A nanobody against a MarR family regulator

We begin with a nanobody modelled against the helical surface of a MarR family transcriptional regulator from Eubacteriales. Every structure and binding effect here comes from computation, not experiment.

Target: MTTDAVYFTINLKRGLPMDRNLEVLNHLIVDTFNEILKVEEQSLRLVAGSAITVNEVHTLDAIGQGELLTISELASEMMVTVSTMTIAVNRLEKKGLVERERAGHDKRVVRVRLTDRGRSLAYVHRRFHRRMVKAVAERLTAEEIKILTQSMENLKAFFHAENKSNAKNIVQDE

Starting nanobody: EVQLVESGGGVVQPGGSLRLSCVASRIDVSKSIFAWYRQTPGNQRDWLATILFNGATIYADSVKGRFTVSRDNAKNTVYLQMNSLRPEDTALYYCRDVLDSYWGQGTLVTVSS

A model of the two together, with the target as the first chain:
Amino acid sequence: MTTDAVYFTINLKRGLPMDRNLEVLNHLIVDTFNEILKVEEQSLRLVAGSAITVNEVHTLDAIGQGELLTISELASEMMVTVSTMTIAVNRLEKKGLVERERAGHDKRVVRVRLTDRGRSLAYVHRRFHRRMVKAVAERLTAEEIKILTQSMENLKAFFHAENKSNAKNIVQDE
Amino acid sequence: EVQLVESGGGVVQPGGSLRLSCVASRIDVSKSIFAWYRQTPGNQRDWLATILFNGATIYADSVKGRFTVSRDNAKNTVYLQMNSLRPEDTALYYCRDVLDSYWGQGTLVTVSS
């Protein structure tokens, strides 16, 4: 019995296949994203019940920031197919949250904009996010915020590149 | 310190109407987002309607067309006009600043013949 405990301790110290800090970070990333999503869902439920989902409000936010993007451009920004974005826009339009707008001189160009109701919901979502970030930041020093910001920028860049690689269609002759 | 007082509940027959009031203190209703909820015994509170600071409104499907949320900034009050009431509308009704974390006592609406 004591021999097994000693053997286990020695093997842990001799450079395990996975760094203990990386294992903790892995769990924290997963747990933190899940908790953020739960907070978002609970916040939206208070404003709109089941009338809108977290994914739908993220789409509203993208439409509002994009200043009259086409469905193609929105799909690219959100890294989904045009078909997927079309379905999402159709649902939001039925809910009275977005509307389509044809371009003046080229009627084939259809852009998407928020209605007043859609804009207000996107604003509420941004207010919830601002309050959450402020609450987190109050627990951190200025230096910790700087380091966290740099780390999150690096993570964003990595996952953005991974998403582009995975979502890439065959556009080899362009 | 922010208080919201619901009132206007009572007993009404099916098909009748009631107007609920939510009087706010220490908060400007025109700069806040307010919602109405209801609760039956043994159940969670259900969201009904929201009025946003630009005046836009959102309704649950169960009340759309029958209930109207509005506000009077001069009286610092939010209203819920309830028309075509049904027995299943019987509940305790609450208003709330959406960004707040507390609930008032509510106002009871009973729809029965």

Residues are numbered sequentially along each chain, not by an antibody scheme. The nanobody's framework residues Tyr37 and Trp47, with Thr50 of CDR2, hydrogen-bond to the target's backbone at Leu46 and Val47. The rest of CDR2 lies along target residues Arg117 to Tyr123, CDR1 touches Val124, and CDR3 reaches Leu46, Val47, Phe128 and Arg131. Each trial makes one nanobody replacement in the parent, the best design so far.

Trial 1. For p.Thr50Ile, predicted binding is far lower. The parent's Thr50 rests on target Val47 and hydrogen-bonds to its backbone. Isoleucine has no hydroxyl to offer, which may explain why the variant finds no reliable binding position.

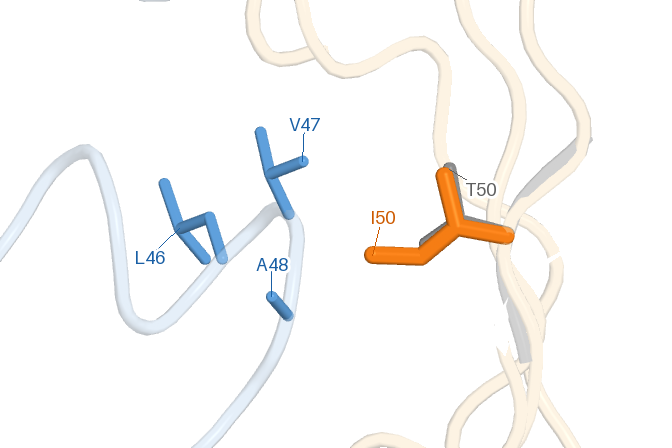
The p.Thr50Ile variant on the parent's pose near target Leu46, Val47 and Ala48, with the old side chain gray, the new orange and target residues blue. Here and below, any dashes link polar atoms that lie close in one sampled model; some don't hold up in repeat predictions, and the text doesn't count them.

Trial 2. The predicted affinity conferred by p.Ser30Arg trails the parent's. Neither residue at this CDR1 position holds a steady target contact. Elsewhere, nanobody Leu99 stops packing against target Arg131, but the contacts do not explain the connection.

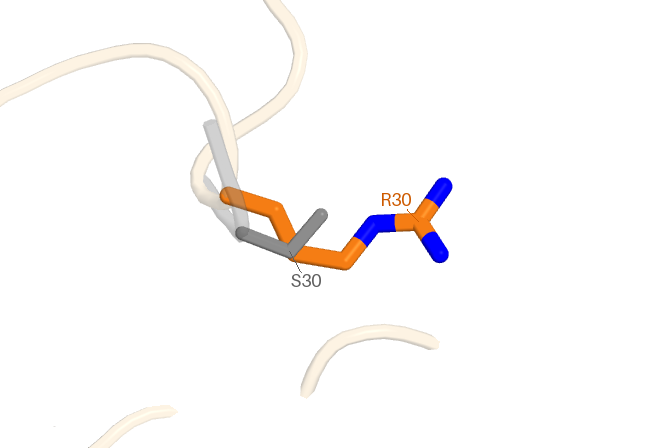
The p.Ser30Arg site, with no target residue near enough to draw.

Trial 3. All told, the p.Phe53Ile variant is predicted to bind much more weakly. In CDR2, Phe53 lies against target Tyr123; with isoleucine, the complex cannot be modelled with confidence. A short, branched side chain is probably a poor substitute for a broad ring here.

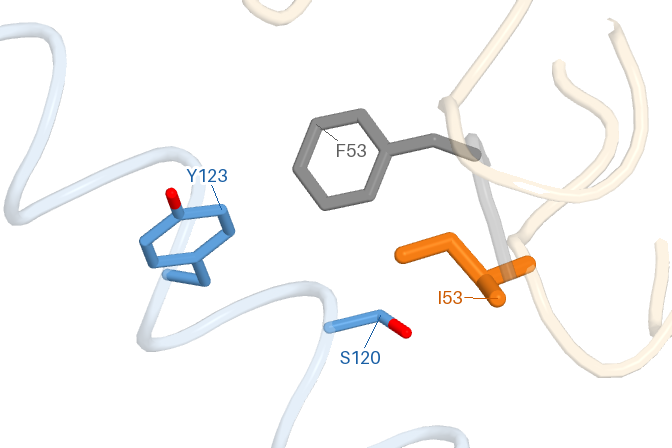
The p.Phe53Ile replacement beside target Ser120 and Tyr123.

Trial 4. We class p.Ser101Asp as strongly affinity-enhancing in prediction. Ser101 in CDR3 has no steady partner, whereas aspartate sits against target Arg131, where opposite charges plausibly help. The wider interface shifts too: nanobody Ile33, Trp47 and Leu52 gain contacts with target Ser120, Leu46 and Arg117, respectively, while Asn54, Ile58 and Leu99 lose theirs with Ser120, Leu121 and Phe128. This variant becomes the parent.

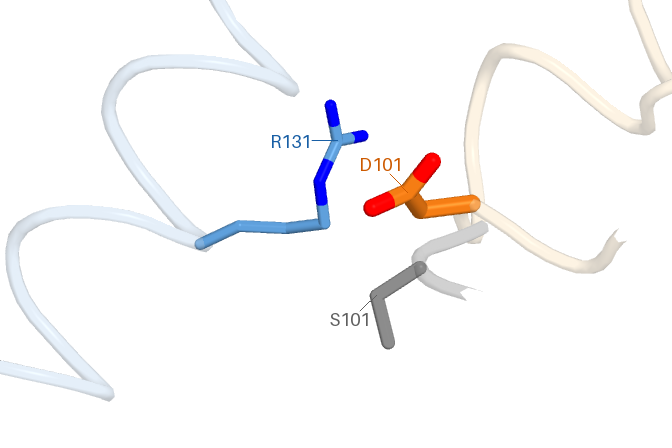
The p.Ser101Asp replacement beside target Arg131, with the old binder laid onto the new pose.

Trial 5. For p.Val98Gly, computed binding is far lower. Val98 in CDR3 nestles against target Val47 and Val124, and its backbone hydrogen-bonds to Arg131. Glycine loses that bond and only grazes Val47 and Phe128, while contacts shift elsewhere. Removing the side chain probably leaves a hydrophobic gap and loosens the loop.

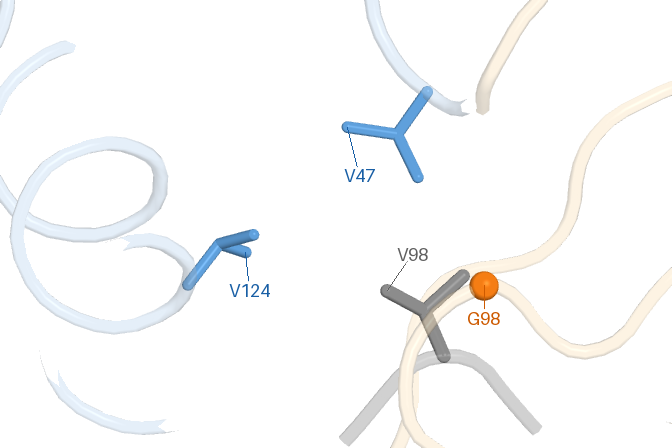
The p.Val98Gly replacement near target Val47 and Val124.

Trial 6. The expected affinity with p.Leu99Thr falls short of the parent's. Leu99 in CDR3 spans target Tyr123, Val124 and Arg127, with a backbone hydrogen bond to Arg131. Threonine keeps most of this and adds a backbone bond to Arg127, but misses Val124. That hydrophobic contact seems worth more than the extra bond.

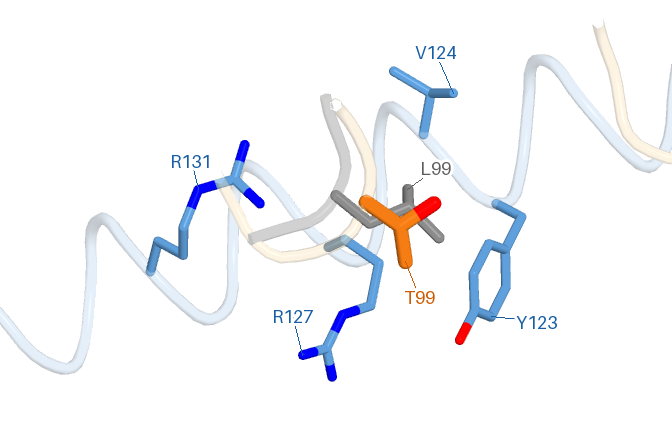
The p.Leu99Thr replacement among target Tyr123, Val124, Arg127 and Arg131.

Trial 7. Overall, the p.Thr57Glu variant is predicted to bind about as well as the parent. Thr57 in CDR2 hydrogen-bonds to target Arg117 through its backbone; glutamate merely brushes that arginine. The new charge forms no salt bridge, and we keep threonine.

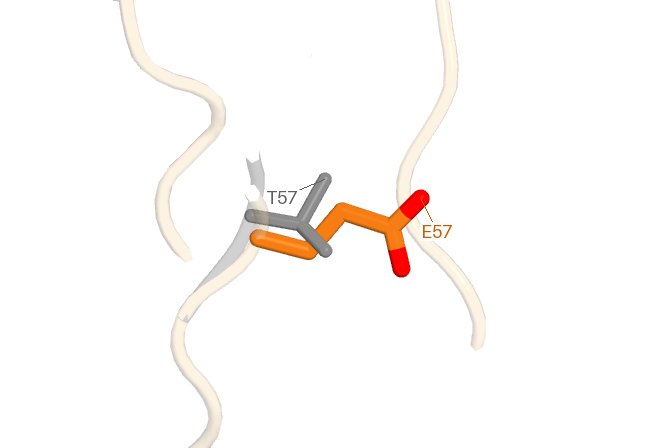
The p.Thr57Glu site, with no target residue close enough to show.

Trial 8. The p.Asn54Lys mutant comes out as affinity-enhancing in the model. Asn54 in CDR2 already touches target Asp116, and lysine keeps that contact while adding a salt bridge, the likely source of the gain. Nanobody Ala56 also settles against target Arg117. The parent now carries both Lys54 and Asp101.

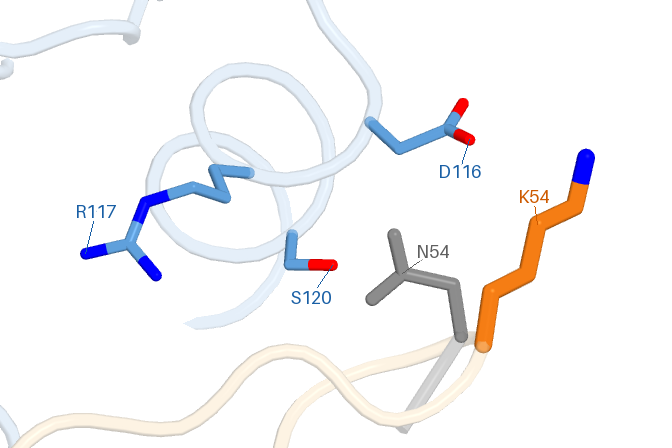
The p.Asn54Lys replacement near target Asp116, Arg117 and Ser120.

Trial 9. For p.Phe53Arg, modelled binding is lower. In this parent, Phe53 contacts target Ser120 and Tyr123 and makes a backbone hydrogen bond to Ser120. Arginine retains only Tyr123. Together with the isoleucine result, this suggests that a flat aromatic ring suits the site.

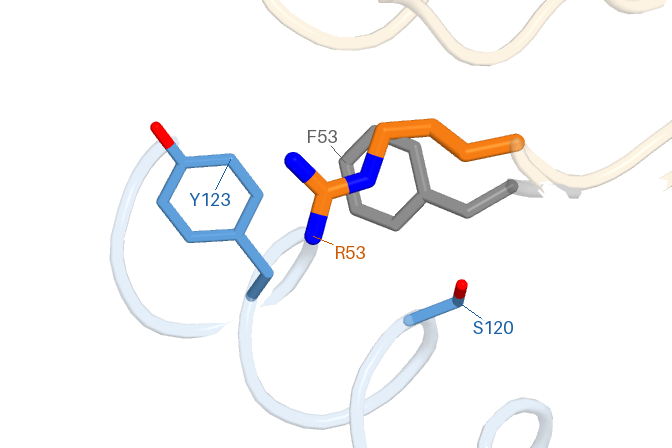
The p.Phe53Arg replacement beside target Ser120 and Tyr123.

Trial 10. The predicted affinity conferred by p.Leu99Gln trails the parent's by a wide margin. Glutamine keeps target Tyr123 and the backbone bond to Arg131, but gives up leucine's contacts with Val124 and Arg127. Nanobody Leu52 also leaves target Arg117. A polar amide appears ill suited to the surface leucine covers.

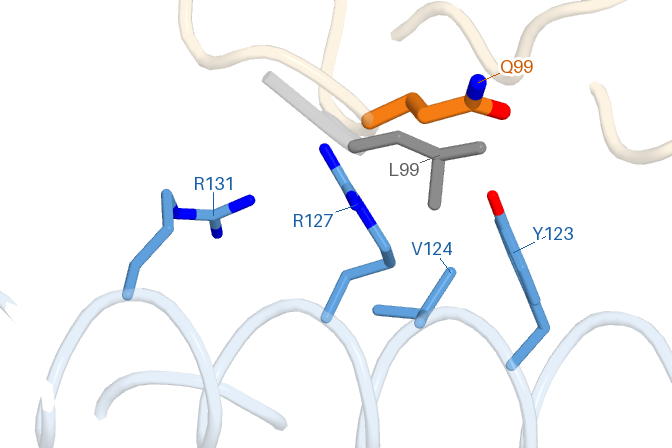
The p.Leu99Gln replacement among target Tyr123, Val124, Arg127 and Arg131.

Trial 11. Taken as a whole, the p.Asp101Lys variant is expected to bind far more weakly. Aspartate's contact with target Arg131 disappears, lysine finds no steady partner, and several shifts from trial 4 reverse. With serine and lysine both faring worse than aspartate, negative charge looks like the useful property.

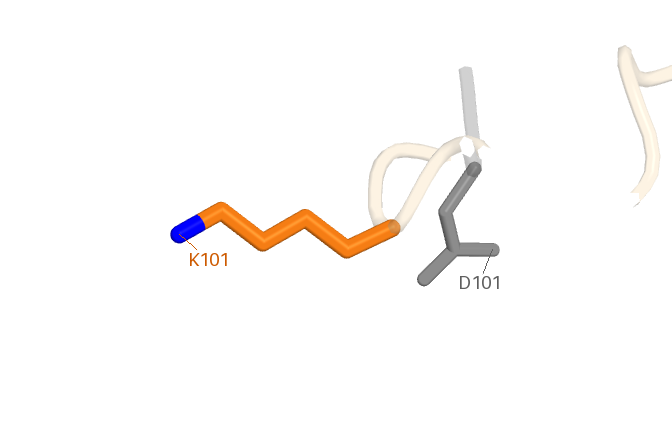
The p.Asp101Lys site, with the old binder laid onto the new pose and no target residue near enough to draw.

Trial 12. We class p.Ile58Leu as roughly affinity-neutral in prediction. Either side chain at this CDR2 position rests on target Ala48, so branching seems to matter little. Nanobody Ala56 and Thr57 lose touch with target Arg117 at no evident cost. Isoleucine stays.

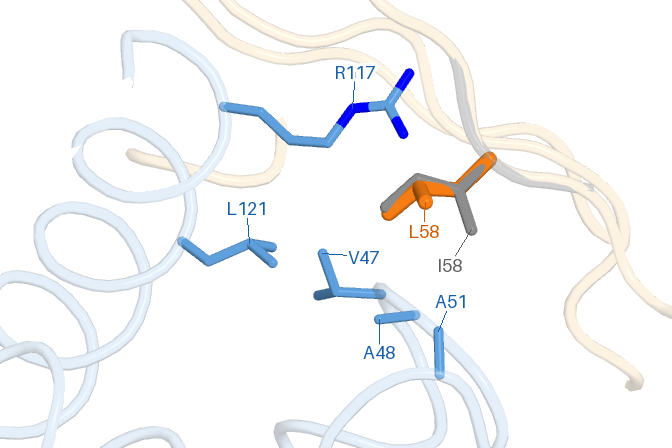
The p.Ile58Leu replacement near target Val47, Ala48, Ala51, Arg117 and Leu121.

Trial 13. For p.Val98Tyr, predicted binding is lower. Tyrosine preserves valine's contacts, packs against target Arg131, and adds hydrogen bonds to Ser43 and Arg131. But nanobody Ile33 loses target Val124, and Leu52 and Ala56 lose Arg117. The bulky ring may gain locally while unseating other loops.

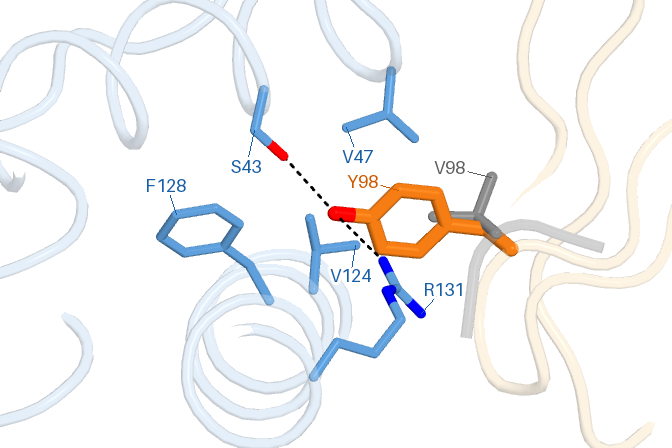
The p.Val98Tyr replacement among target Ser43, Val47, Val124, Phe128 and Arg131.

Trial 14. The computed affinity with p.Ile58Met about equals the parent's. Methionine keeps isoleucine's contact with target Ala48 and also reaches Leu121. The longer hydrophobic chain seems to fit without adding much, so the parent stands.

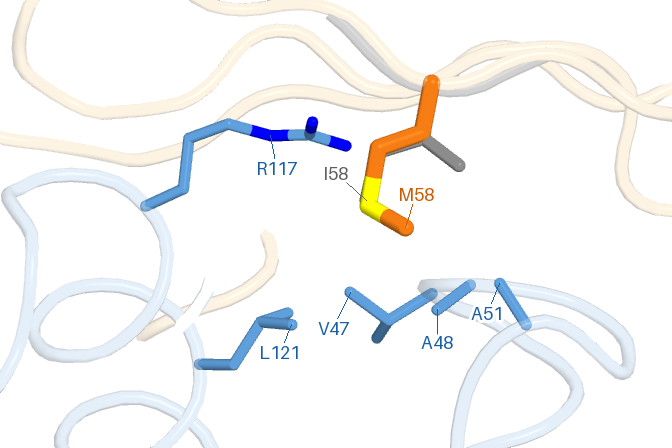
The p.Ile58Met replacement near target Val47, Ala48, Ala51, Arg117 and Leu121.

Trial 15. All told, the p.Ile58Asn variant is predicted to bind more weakly. Asparagine trades the contact with target Ala48 for a hydrogen bond to Arg117, which nanobody Ala56 no longer touches. The tolerated leucine also loses that Ala56 contact, so the missing hydrophobic packing is the likelier cause.

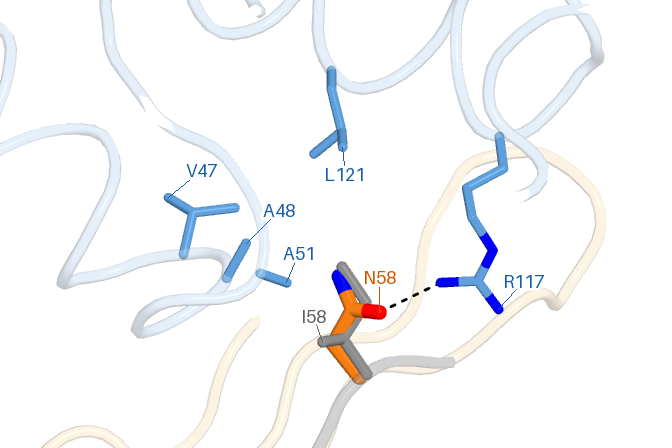
The p.Ile58Asn replacement near target Val47, Ala48, Ala51, Arg117 and Leu121.

Trial 16. The p.Leu99Asn mutant comes out as affinity-reducing in the model. Asparagine keeps target Tyr123 and the backbone bond to Arg131, but no longer packs against Val124 or Arg127. Like threonine, it gains a backbone bond to Arg127, perhaps why both suffer less than glutamine. All three lose Val124.

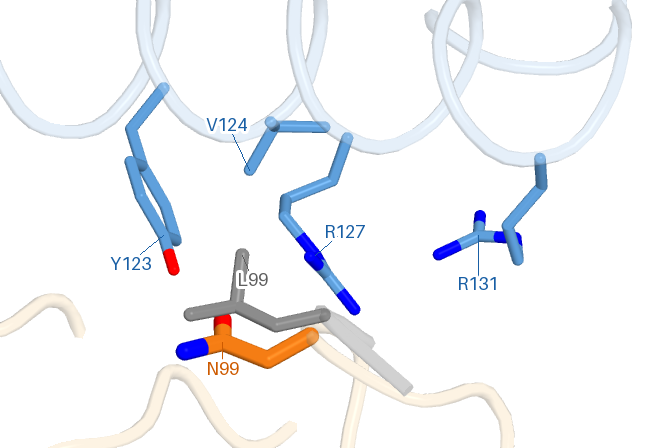
The p.Leu99Asn replacement among target Tyr123, Val124, Arg127 and Arg131.

The best design overall is therefore that of trial 8, carrying p.Ser101Asp and p.Asn54Lys. Its interface is modelled with confidence, and its predicted binding is far stronger than at the start.

Final nanobody: EVQLVESGGGVVQPGGSLRLSCVASRIDVSKSIFAWYRQTPGNQRDWLATILFKGATIYADSVKGRFTVSRDNAKNTVYLQMNSLRPEDTALYYCRDVLDDYWGQGTLVTVSS

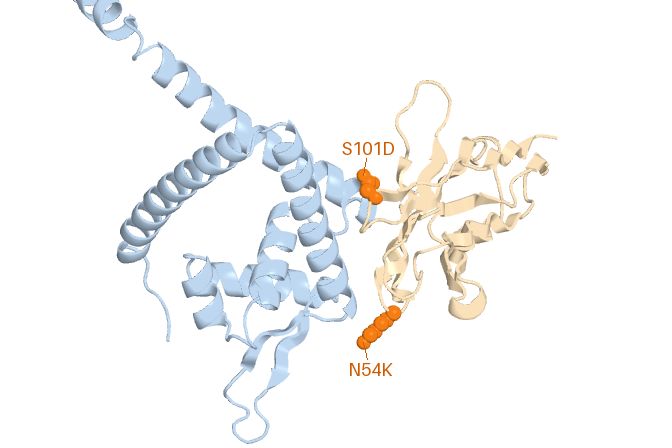
The whole final complex, with the target pale blue, the binder pale orange and side chains that differ from the start as orange spheres.

So what does this target want? The predictions favor matching charges around a hydrophobic center: nanobody Lys54 facing target Asp116, and Asp101 facing Arg131. Nanobody Asp100 also forms a salt bridge with target Arg127, though it goes untested, as do the framework contacts from Tyr37 and Trp47.

In the center, the predictions favor a compact valine at nanobody position 98 against target Val47 and Val124, leucine at 99 reaching Val124, and an aromatic ring at 53 against Tyr123. They favor threonine at 50, bonded to the backbone of target Val47, and accept isoleucine, leucine or methionine at 58 against Ala48. They weigh against positive charge at 30, 53 or 101, isoleucine at 50 or 53, glycine or a bulky ring at 98, and polar side chains at 58 or 99, even when these bring extra hydrogen bonds.